Mutating a minibinder against a Bacillales transposase

The target was a mutator-type transposase from Bacillales.

Target sequence: MNDIFVKSLYESIVKENLQLYKDLYETTNVTSKTDDYWKKAIGFYDSLTDENKDTLMKIIEQTMIDTISNMLGVIDGSSTLKDCSLEPKLLLDSIDTEGELQDSFLEFIEERDSNS

Starting binder sequence: GKERRIRKYAKQALEVAEKILESEGISENLRRQIKRLQEVANETGGSLKLARKAARKIEWIFKMNHTDKSLSQRVLGYLQDLQNIAEELQKIN

Computed backbone of the complex, before any changes:
């Protein structure tokens, strides 16, 4: 079922990963072993007000949502990849998703937003 | 009532979509997105559920394309016309 799949995709990829990033930024101790990217990222995060931290998390969440929507559009055949002529098709339990995944995902996101 | 308004806006969306497809200089991505919109809009009939599906597709197309500087002012105008149609569809309750 496309609806179950896109809901689970949101919950497992967006919601869980957003919480992972929140925890990472709030609790990571920078050490001499921390790579340079994460030293800069944590330093930046720590410099933000609580309001700006909240805004950053919303930006990250929206970016994840838009990225998934783009990927589903490619899988559906309603978007293309640069320099790629391959035509993807997703089957769920051997059932064709019929190019409906992005539309189902966008519907789910709209319903989530209506409940907030 | 509601069904007549939905049919009206779906027809308008199809008309604007066709103008975009006839335009020069549109990307392959936009072309495919608009063709998907035409499929959704053609299936809408008077259904509120399907009208909302069409509106969401329009909003996505607008979001992804309205800042593309390679598009002509005419095509950008058509994208704005579609967005206005989506807004009207979202108002139907």
């Amino acid at each position: 079922m496309n609806d179950i799949f896109v809901k689970s995709l949101y919950e497992s990829i967006v919601k869980e990963n957003l919480q992972l990033y929140k925890d990472l930024y709030e609790t990571t101790n920078v050490t001499s072993k921390t790579d340079d990217y994460w030293k800069k990222a944590i330093g930046f995060y720590d410099s933000l007000t609580d309001e700006n931290k909240d805004t950053l998390m919303k930006i990250i969440e929206q970016t994840m949502i838009d990225t998934i929507s783009n990927m589903l559009g490619v899988i559906d055949g309603s978007s293309t990849l640069k320099d790629c002529s391959l035509e993807p098709k997703l089957l769920l339990d051997s059932i064709d998703t019929e190019g409906e995944l992005q539309d189902s995902f966008l519907e789910f996101i709209e319903e989530r937003d209506s409940n907030s | 009532g509601k069904e007549r308004r939905i049919r009206k806006y779906a027809k308008q969306a199809l008309e604007v979509a066709e103008k975009i497809l006839e335009s020069e200089g549109i990307s392959e991505n936009l072309r495919r997105q608009i063709k998907r919109l035409q499929e959704v809009a053609n299936e809408t009939g008077g259904s509120l559920k399907l009208a909302r599906k069409a509106a969401r597709k329009i909003e996505w197309i607008f979001k992804m394309n309205h800042t593309d500087k390679s598009l002509s002012q005419r095509v950008l105008g058509y994208l704005q016309d579609l967005q206005n149609i989506a807004e009207e569809l979202q108002k139907i309750n």

All structures and outcomes here were computed, and none was checked by experiment.

The first mutant changed Arg36 to Lys in the binder's second helix. On the target, the arginine had rested against Ser78, hydrogen-bonded to the Gly99 backbone and formed salt bridges with Glu100 and Asp103. The mutant was predicted to bind more tightly than the start and was carried forward. Lys36 kept only the Ser78 contact, and binder Lys57 lost its hydrogen bond to target Gln102, so the contacts did not explain the gain.

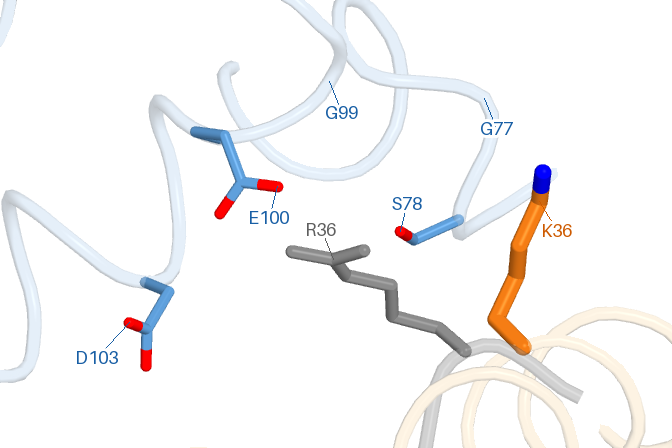
Arg36 to Lys near target Ser78, Glu100 and Asp103, with the old side chain gray, the new one orange and target residues blue. These views use one predicted model apiece and draw its polar contacts as dashes; the text counts only contacts that most of the models share.

Next came Trp60 to Arg in the binder's third helix, where the tryptophan had lain against target Asp66, Ser69, Asn70 and Leu106. The prediction amounted to a large setback. The mutant could not be placed on the target with confidence, leaving no contacts to interpret, but the broad aromatic ring had probably helped seat the binder.

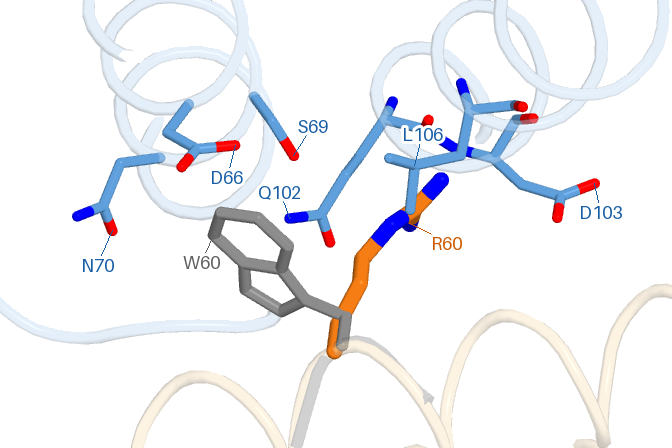
Trp60 to Arg, laid onto the earlier design's pose, near target Asp66, Ser69, Asn70 and Leu106.

One mutant combined Asn29 to Ser and Val40 to Ile in the second helix with Gln90 to Arg in the fourth. Asn29 had touched target Ser79 and hydrogen-bonded to the Thr80 backbone, Val40 had made no stable contact, and Gln90 had hydrogen-bonded to target Glu110. Modelling placed the mutant above the best design so far, and all three mutations were kept.

Ser29 bonded with target Thr80 through backbone groups on each side, Ile40 found no steady partner, and Arg90 formed a salt bridge with target Glu110, which no longer sat close to the like charge of binder Glu59. Binder Lys36 also paired with target Glu100, and binder Lys57 regained target Gln102. Better charge matching may have helped, though no single mutation could be credited.

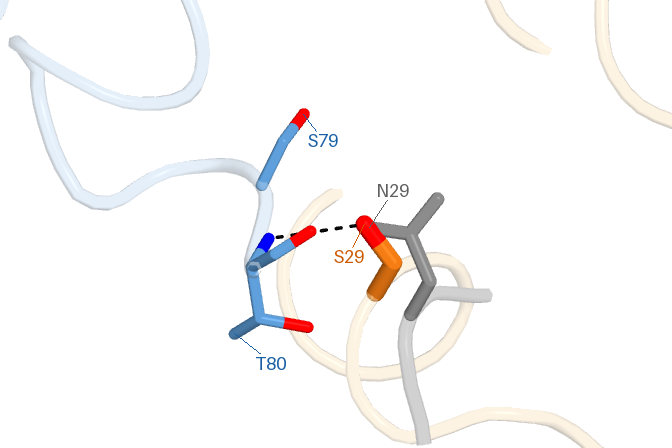
Asn29 to Ser beside target Ser79 and Thr80.

In the third helix, Lys57 to Arg replaced a residue that had hydrogen-bonded to target Gln102. With this mutation, the predicted verdict for binding was improvement, and the mutant became the best design so far. Arg57 kept that bond and added a salt bridge with target Asp103, which binder Arg56 gave up, amid other shifts nearby. Its wide guanidinium group probably spanned these neighboring target residues more easily than lysine's amine.

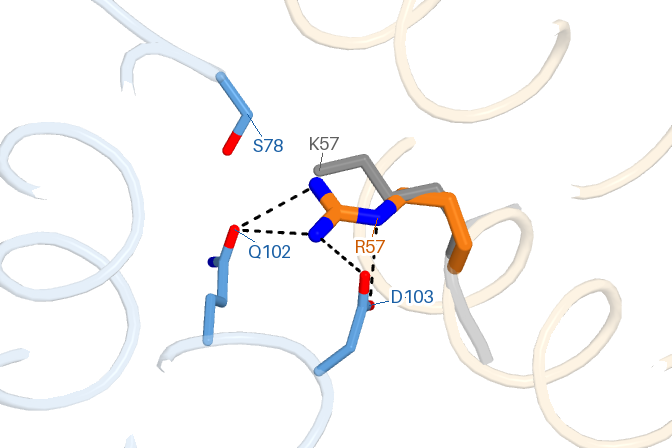
Lys57 to Arg near target Ser78, Gln102 and Asp103.

Arg32 to Asn, in the second helix, was then combined with Arg57 to Gln and Trp60 to Leu. Arg32 had lain along the target's Ser78 to Thr80 loop and paired with its Glu87. Arg57 had held target Gln102 and Asp103, while Trp60 had covered the target patch from Asp66 across to Leu106. Predicted binding was far looser than for the best design so far. Asn32 retained only target Ser78, Leu60 only target Gln102, and Gln57 nothing steady. Losses of charge and packing could both have contributed.

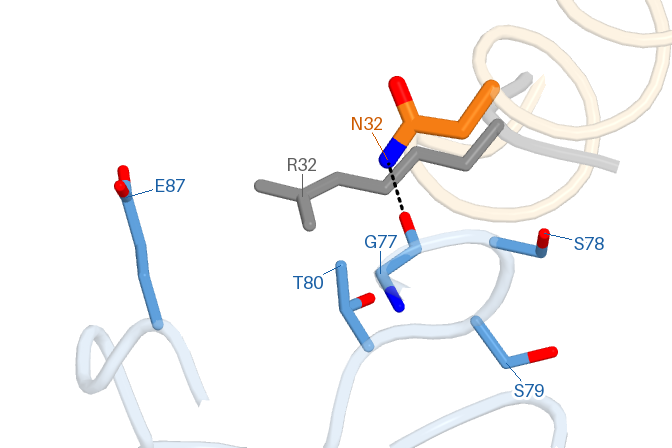
Arg32 to Asn near target Ser78, Ser79, Thr80 and Glu87.

Arg57 to Met altered only the binder's link to target Gln102 and Asp103. The computed result was a major setback. Methionine merely grazed Gln102, and although binder Arg56 picked up target Asp103, that evidently did not compensate. A long side chain without charge or a hydrogen-bond donor seemed a poor match for this polar site.

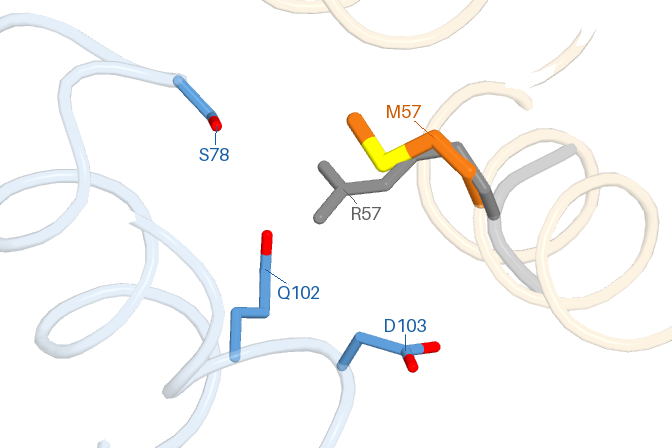
Arg57 to Met near target Gln102 and Asp103.

Arg32 to Glu reversed the charge of the residue that had lined the target loop and bridged to its Glu87. The prediction put this mutant far below the best design so far. Glu32 still leaned on target Ser78 and Thr80, but the salt bridge vanished, as did binder Ser29's bond to the Thr80 backbone. An acid was probably unwelcome near target Glu87.

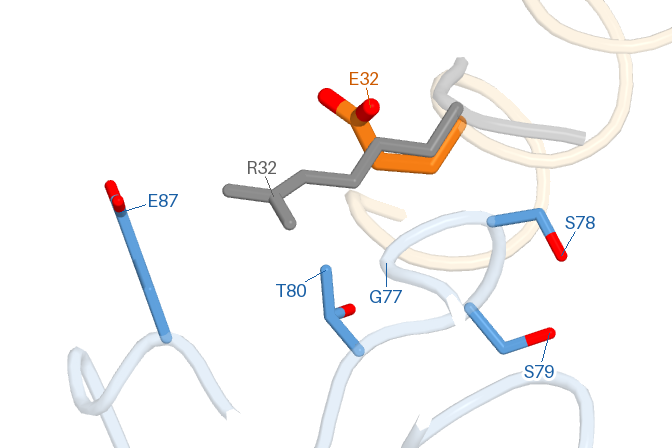
Arg32 to Glu near target Ser78, Thr80 and Glu87.

Trp60 to Ile put a branched aliphatic side chain where the ring had covered target Asp66, Ser69, Asn70, Gln102 and Leu106. Once it was introduced, the expected effect on binding was severe impairment. Ile60 reached only Gln102 and Leu106, and the binder's second helix lost some loop contacts. Hydrophobicity apparently could not replace the ring's breadth.

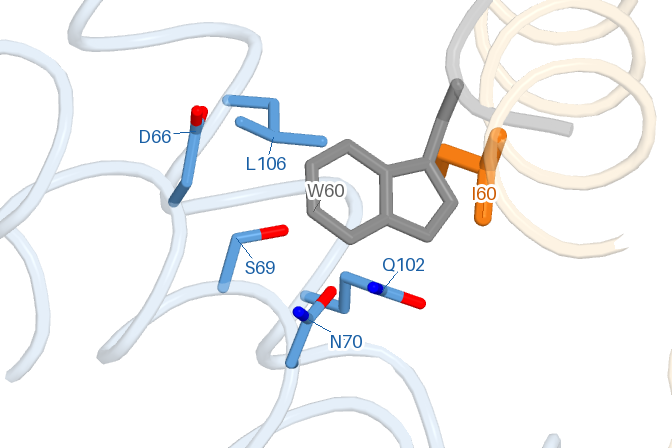
Trp60 to Ile among target Asp66, Ser69, Asn70, Gln102 and Leu106.

Arg57 to Asn substituted a short amide for the partner of target Gln102 and Asp103. This binder was modelled as looser than the best design so far. Asn57 made no lasting contact, and binder Gln33 lost its backbone bond to target Ser78. Asparagine probably lacked both reach and charge, though the contacts did not show why it cost less than methionine.

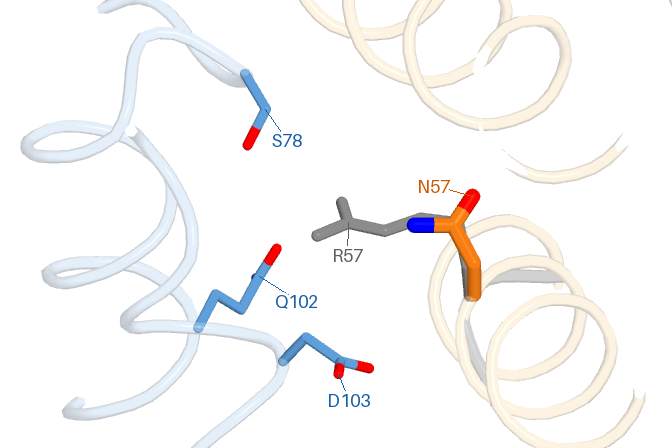
Arg57 to Asn near target Gln102 and Asp103.

Glu28 to Leu changed a second-helix residue that had only brushed target Thr80. In sum, the prediction was a setback. Leu28 settled against Thr80, but binder Arg32 lost target Ser79, and binder Glu59 came near the like charge of target Glu110. Those costs may have outweighed the added packing.

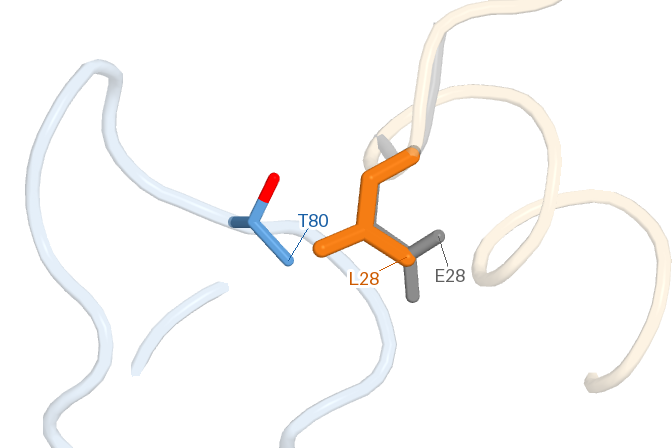
Glu28 to Leu beside target Thr80.

Thr67 to Ser removed a methyl group from a binder loop residue with no stable target contact. The calculation placed the mutant about level with the best design so far, and it was not adopted. Ser67 likewise had no steady partner, consistent with a mild change outside the interface.

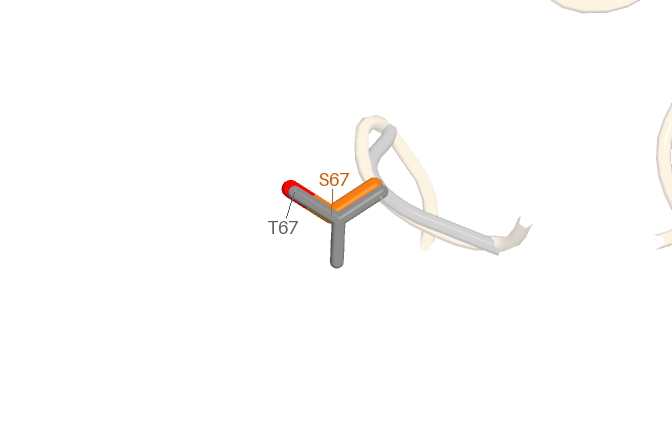
Thr67 to Ser, with no target residue close enough to be drawn.

Lys53 to Asn shortened a third-helix residue that had formed a salt bridge with target Glu100 and rested against Asp103. With asparagine in place, the computed verdict for binding was impairment. Asn53 held neither partner, and binder Arg56 lost its salt bridge with target Glu107. This acidic stretch probably called for a longer, positive side chain.

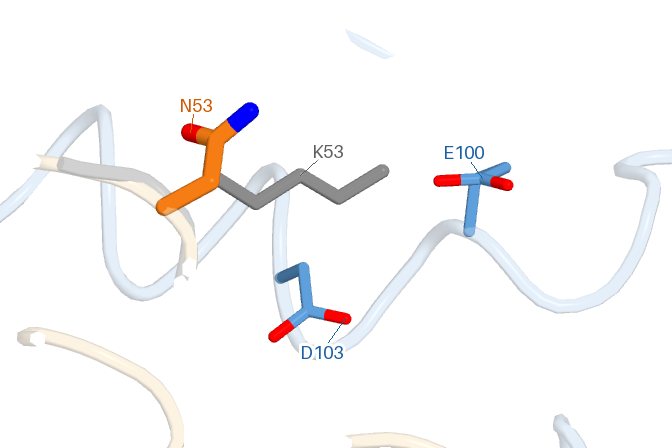
Lys53 to Asn near target Glu100 and Asp103.

Ser29 to Asn, Lys36 to Arg and Arg57 to Lys together restored three starting residues. Ser29 had bonded to target Thr80, Lys36 had engaged target Ser78, Gly99 and Glu100, and Arg57 had held target Gln102 and Asp103. Binding was expected to be weaker than for the best design so far. Most contacts survived: Asn29 added target Ser79, which binder Arg32 lost, and Arg36 traded target Gly99 for Asp103. The contacts offered no clear explanation, and no one reversal could be blamed.

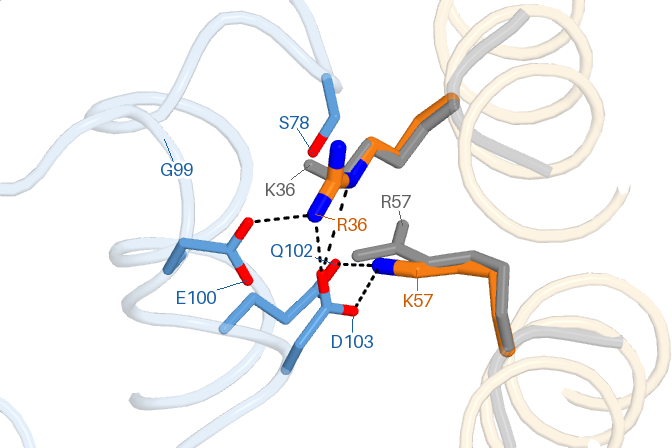
Lys36 to Arg and Arg57 to Lys near target Ser78, Glu100, Gln102 and Asp103.

Lys53 to Arg kept the charge of the residue that had paired with target Glu100 and touched Asp103. The modelled outcome was a step backward. Arg53 bridged to Asp103 instead, while binder Lys36 and Arg56 lost their salt bridges with target Glu100 and Glu107, respectively. The bulkier group may have disturbed a shared network of charges.

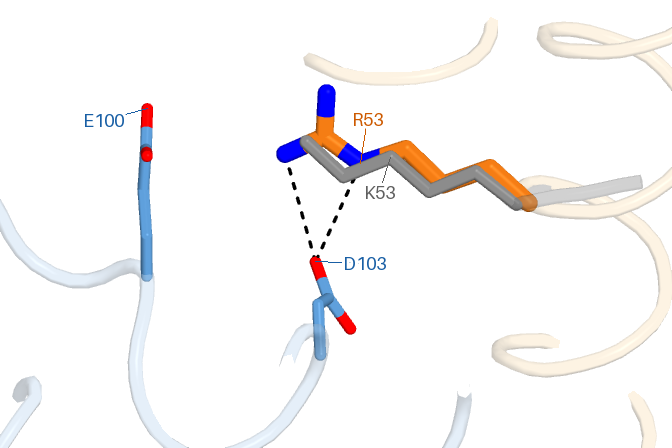
Lys53 to Arg near target Glu100 and Asp103.

Gln33 to Phe placed a ring on the second helix, where glutamine had made a backbone-to-backbone hydrogen bond with target Ser78. Computation ranked it far beneath the best design so far. Phe33 kept that bond and pressed against target Ser78 and Ser79, while binder Ser29 exchanged its backbone bond to target Thr80 for other loop contacts. The ring may have shifted the helix against the loop, but the contacts did not explain so large a drop.

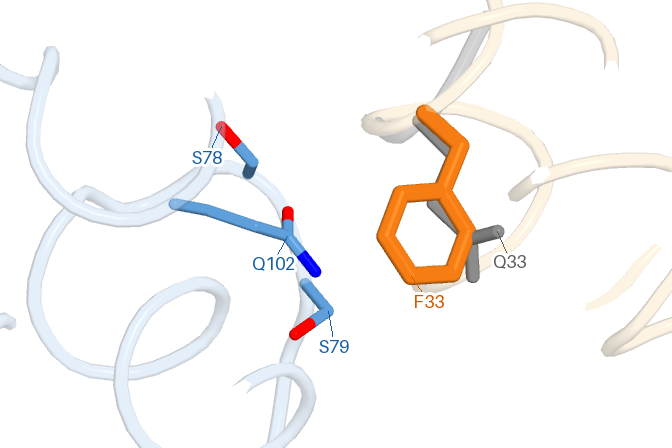
Gln33 to Phe near target Ser78, Ser79 and Gln102.

Arg32 to Tyr put a neutral aromatic residue where arginine had lined the target loop and paired with its Glu87. On this substitution, the predicted verdict was greatly impaired binding. Tyr32 touched target Ser79 and Thr80 but made no salt bridge, and binder Ser29 lost its bonds to Thr80. As with glutamate, partial loop packing seemed insufficient without the positive charge.

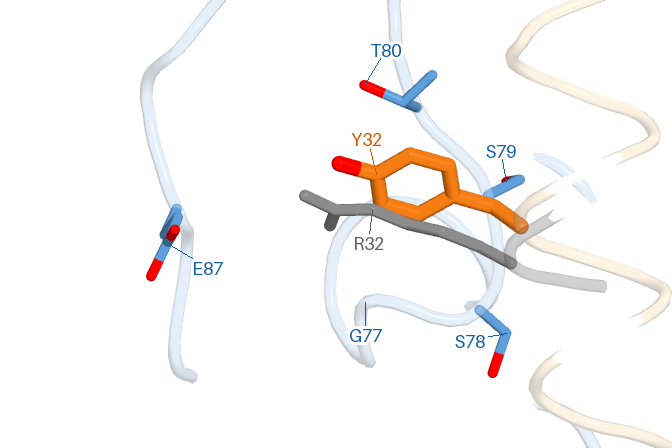
Arg32 to Tyr near target Ser79, Thr80 and Glu87.

Lys36 to Glu reversed a charge that had met target Ser78, the Gly99 backbone and Glu100. The mutant was predicted to bind much more loosely than the best design so far. Glu36 scarcely reached Ser78, and losses spread to other contacts, including binder Arg57's salt bridge with target Asp103. Repulsion from the target's acidic surface was a likely cause.

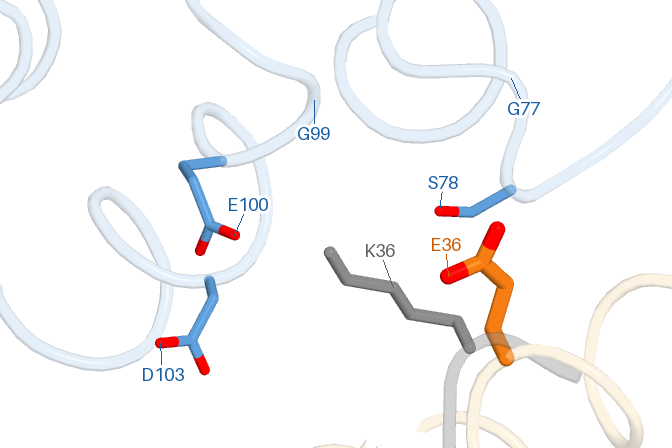
Lys36 to Glu near target Ser78, Gly99, Glu100 and Asp103.

Trp60 to Tyr set a smaller ring where tryptophan had covered target Asp66, Ser69, Asn70, Gln102 and Leu106. Overall, this was a predicted setback. Tyr60 hydrogen-bonded to target Asn70 and Gln102 but packed only against Gln102. Its ring and polar bonds may have limited the damage relative to isoleucine, without making up for the lost coverage.

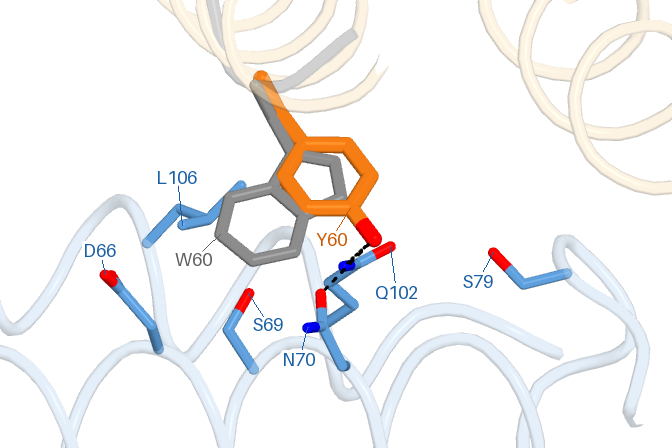
Trp60 to Tyr near target Asp66, Asn70, Gln102 and Leu106.

Lys63 to His changed a third-helix residue that had formed a salt bridge with target Asp66. Modelling put the mutant below the best design so far. His63 touched Asp66 and hydrogen-bonded to it, but histidine is mostly uncharged at neutral pH and probably offered less attraction.

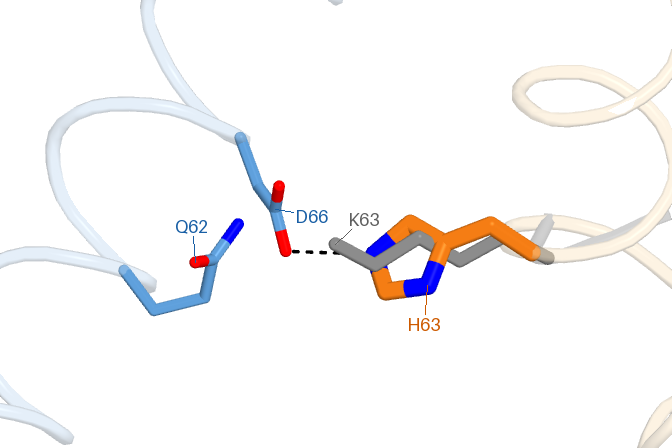
Lys63 to His near target Gln62 and Asp66.

The best design overall carried Asn29 to Ser, Arg36 to Lys, Val40 to Ile, Lys57 to Arg and Gln90 to Arg. It was predicted to bind far better than the start, with a confidently modelled interface.

Final binder sequence: GKERRIRKYAKQALEVAEKILESEGISESLRRQIKKLQEIANETGGSLKLARKAARRIEWIFKMNHTDKSLSQRVLGYLQDLQNIAEELRKIN

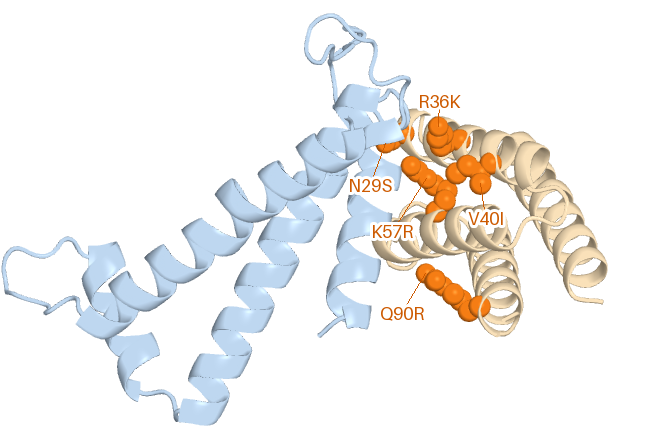
The final complex, with the target pale blue, the binder pale orange and side chains that differ from the start as orange spheres.

The predictions favored a binder that met this acidic target with long, positive side chains: Arg32 for target Glu87, Lys36 and Lys53 for target Glu100, Arg57 for target Gln102 and Asp103, and Lys63 for target Asp66. Lysine and arginine were not interchangeable, with lysine preferred at 36 and 53 and arginine at 57. Binder Arg56 and Arg90 paired with target Glu110, although neither was tested alone.

They also favored the broad ring of binder Trp60 across the target's helices, and retaining binder Ser29 and Gln33 with their backbone-mediated bonds to the target's Ser78 to Thr80 loop. In the binder, they argued against acids at 32 or 36, neutral replacements for the salt-bridging residues tested, smaller or charged residues at 60, and hydrophobic bulk at 28 or 33, even where it added contacts.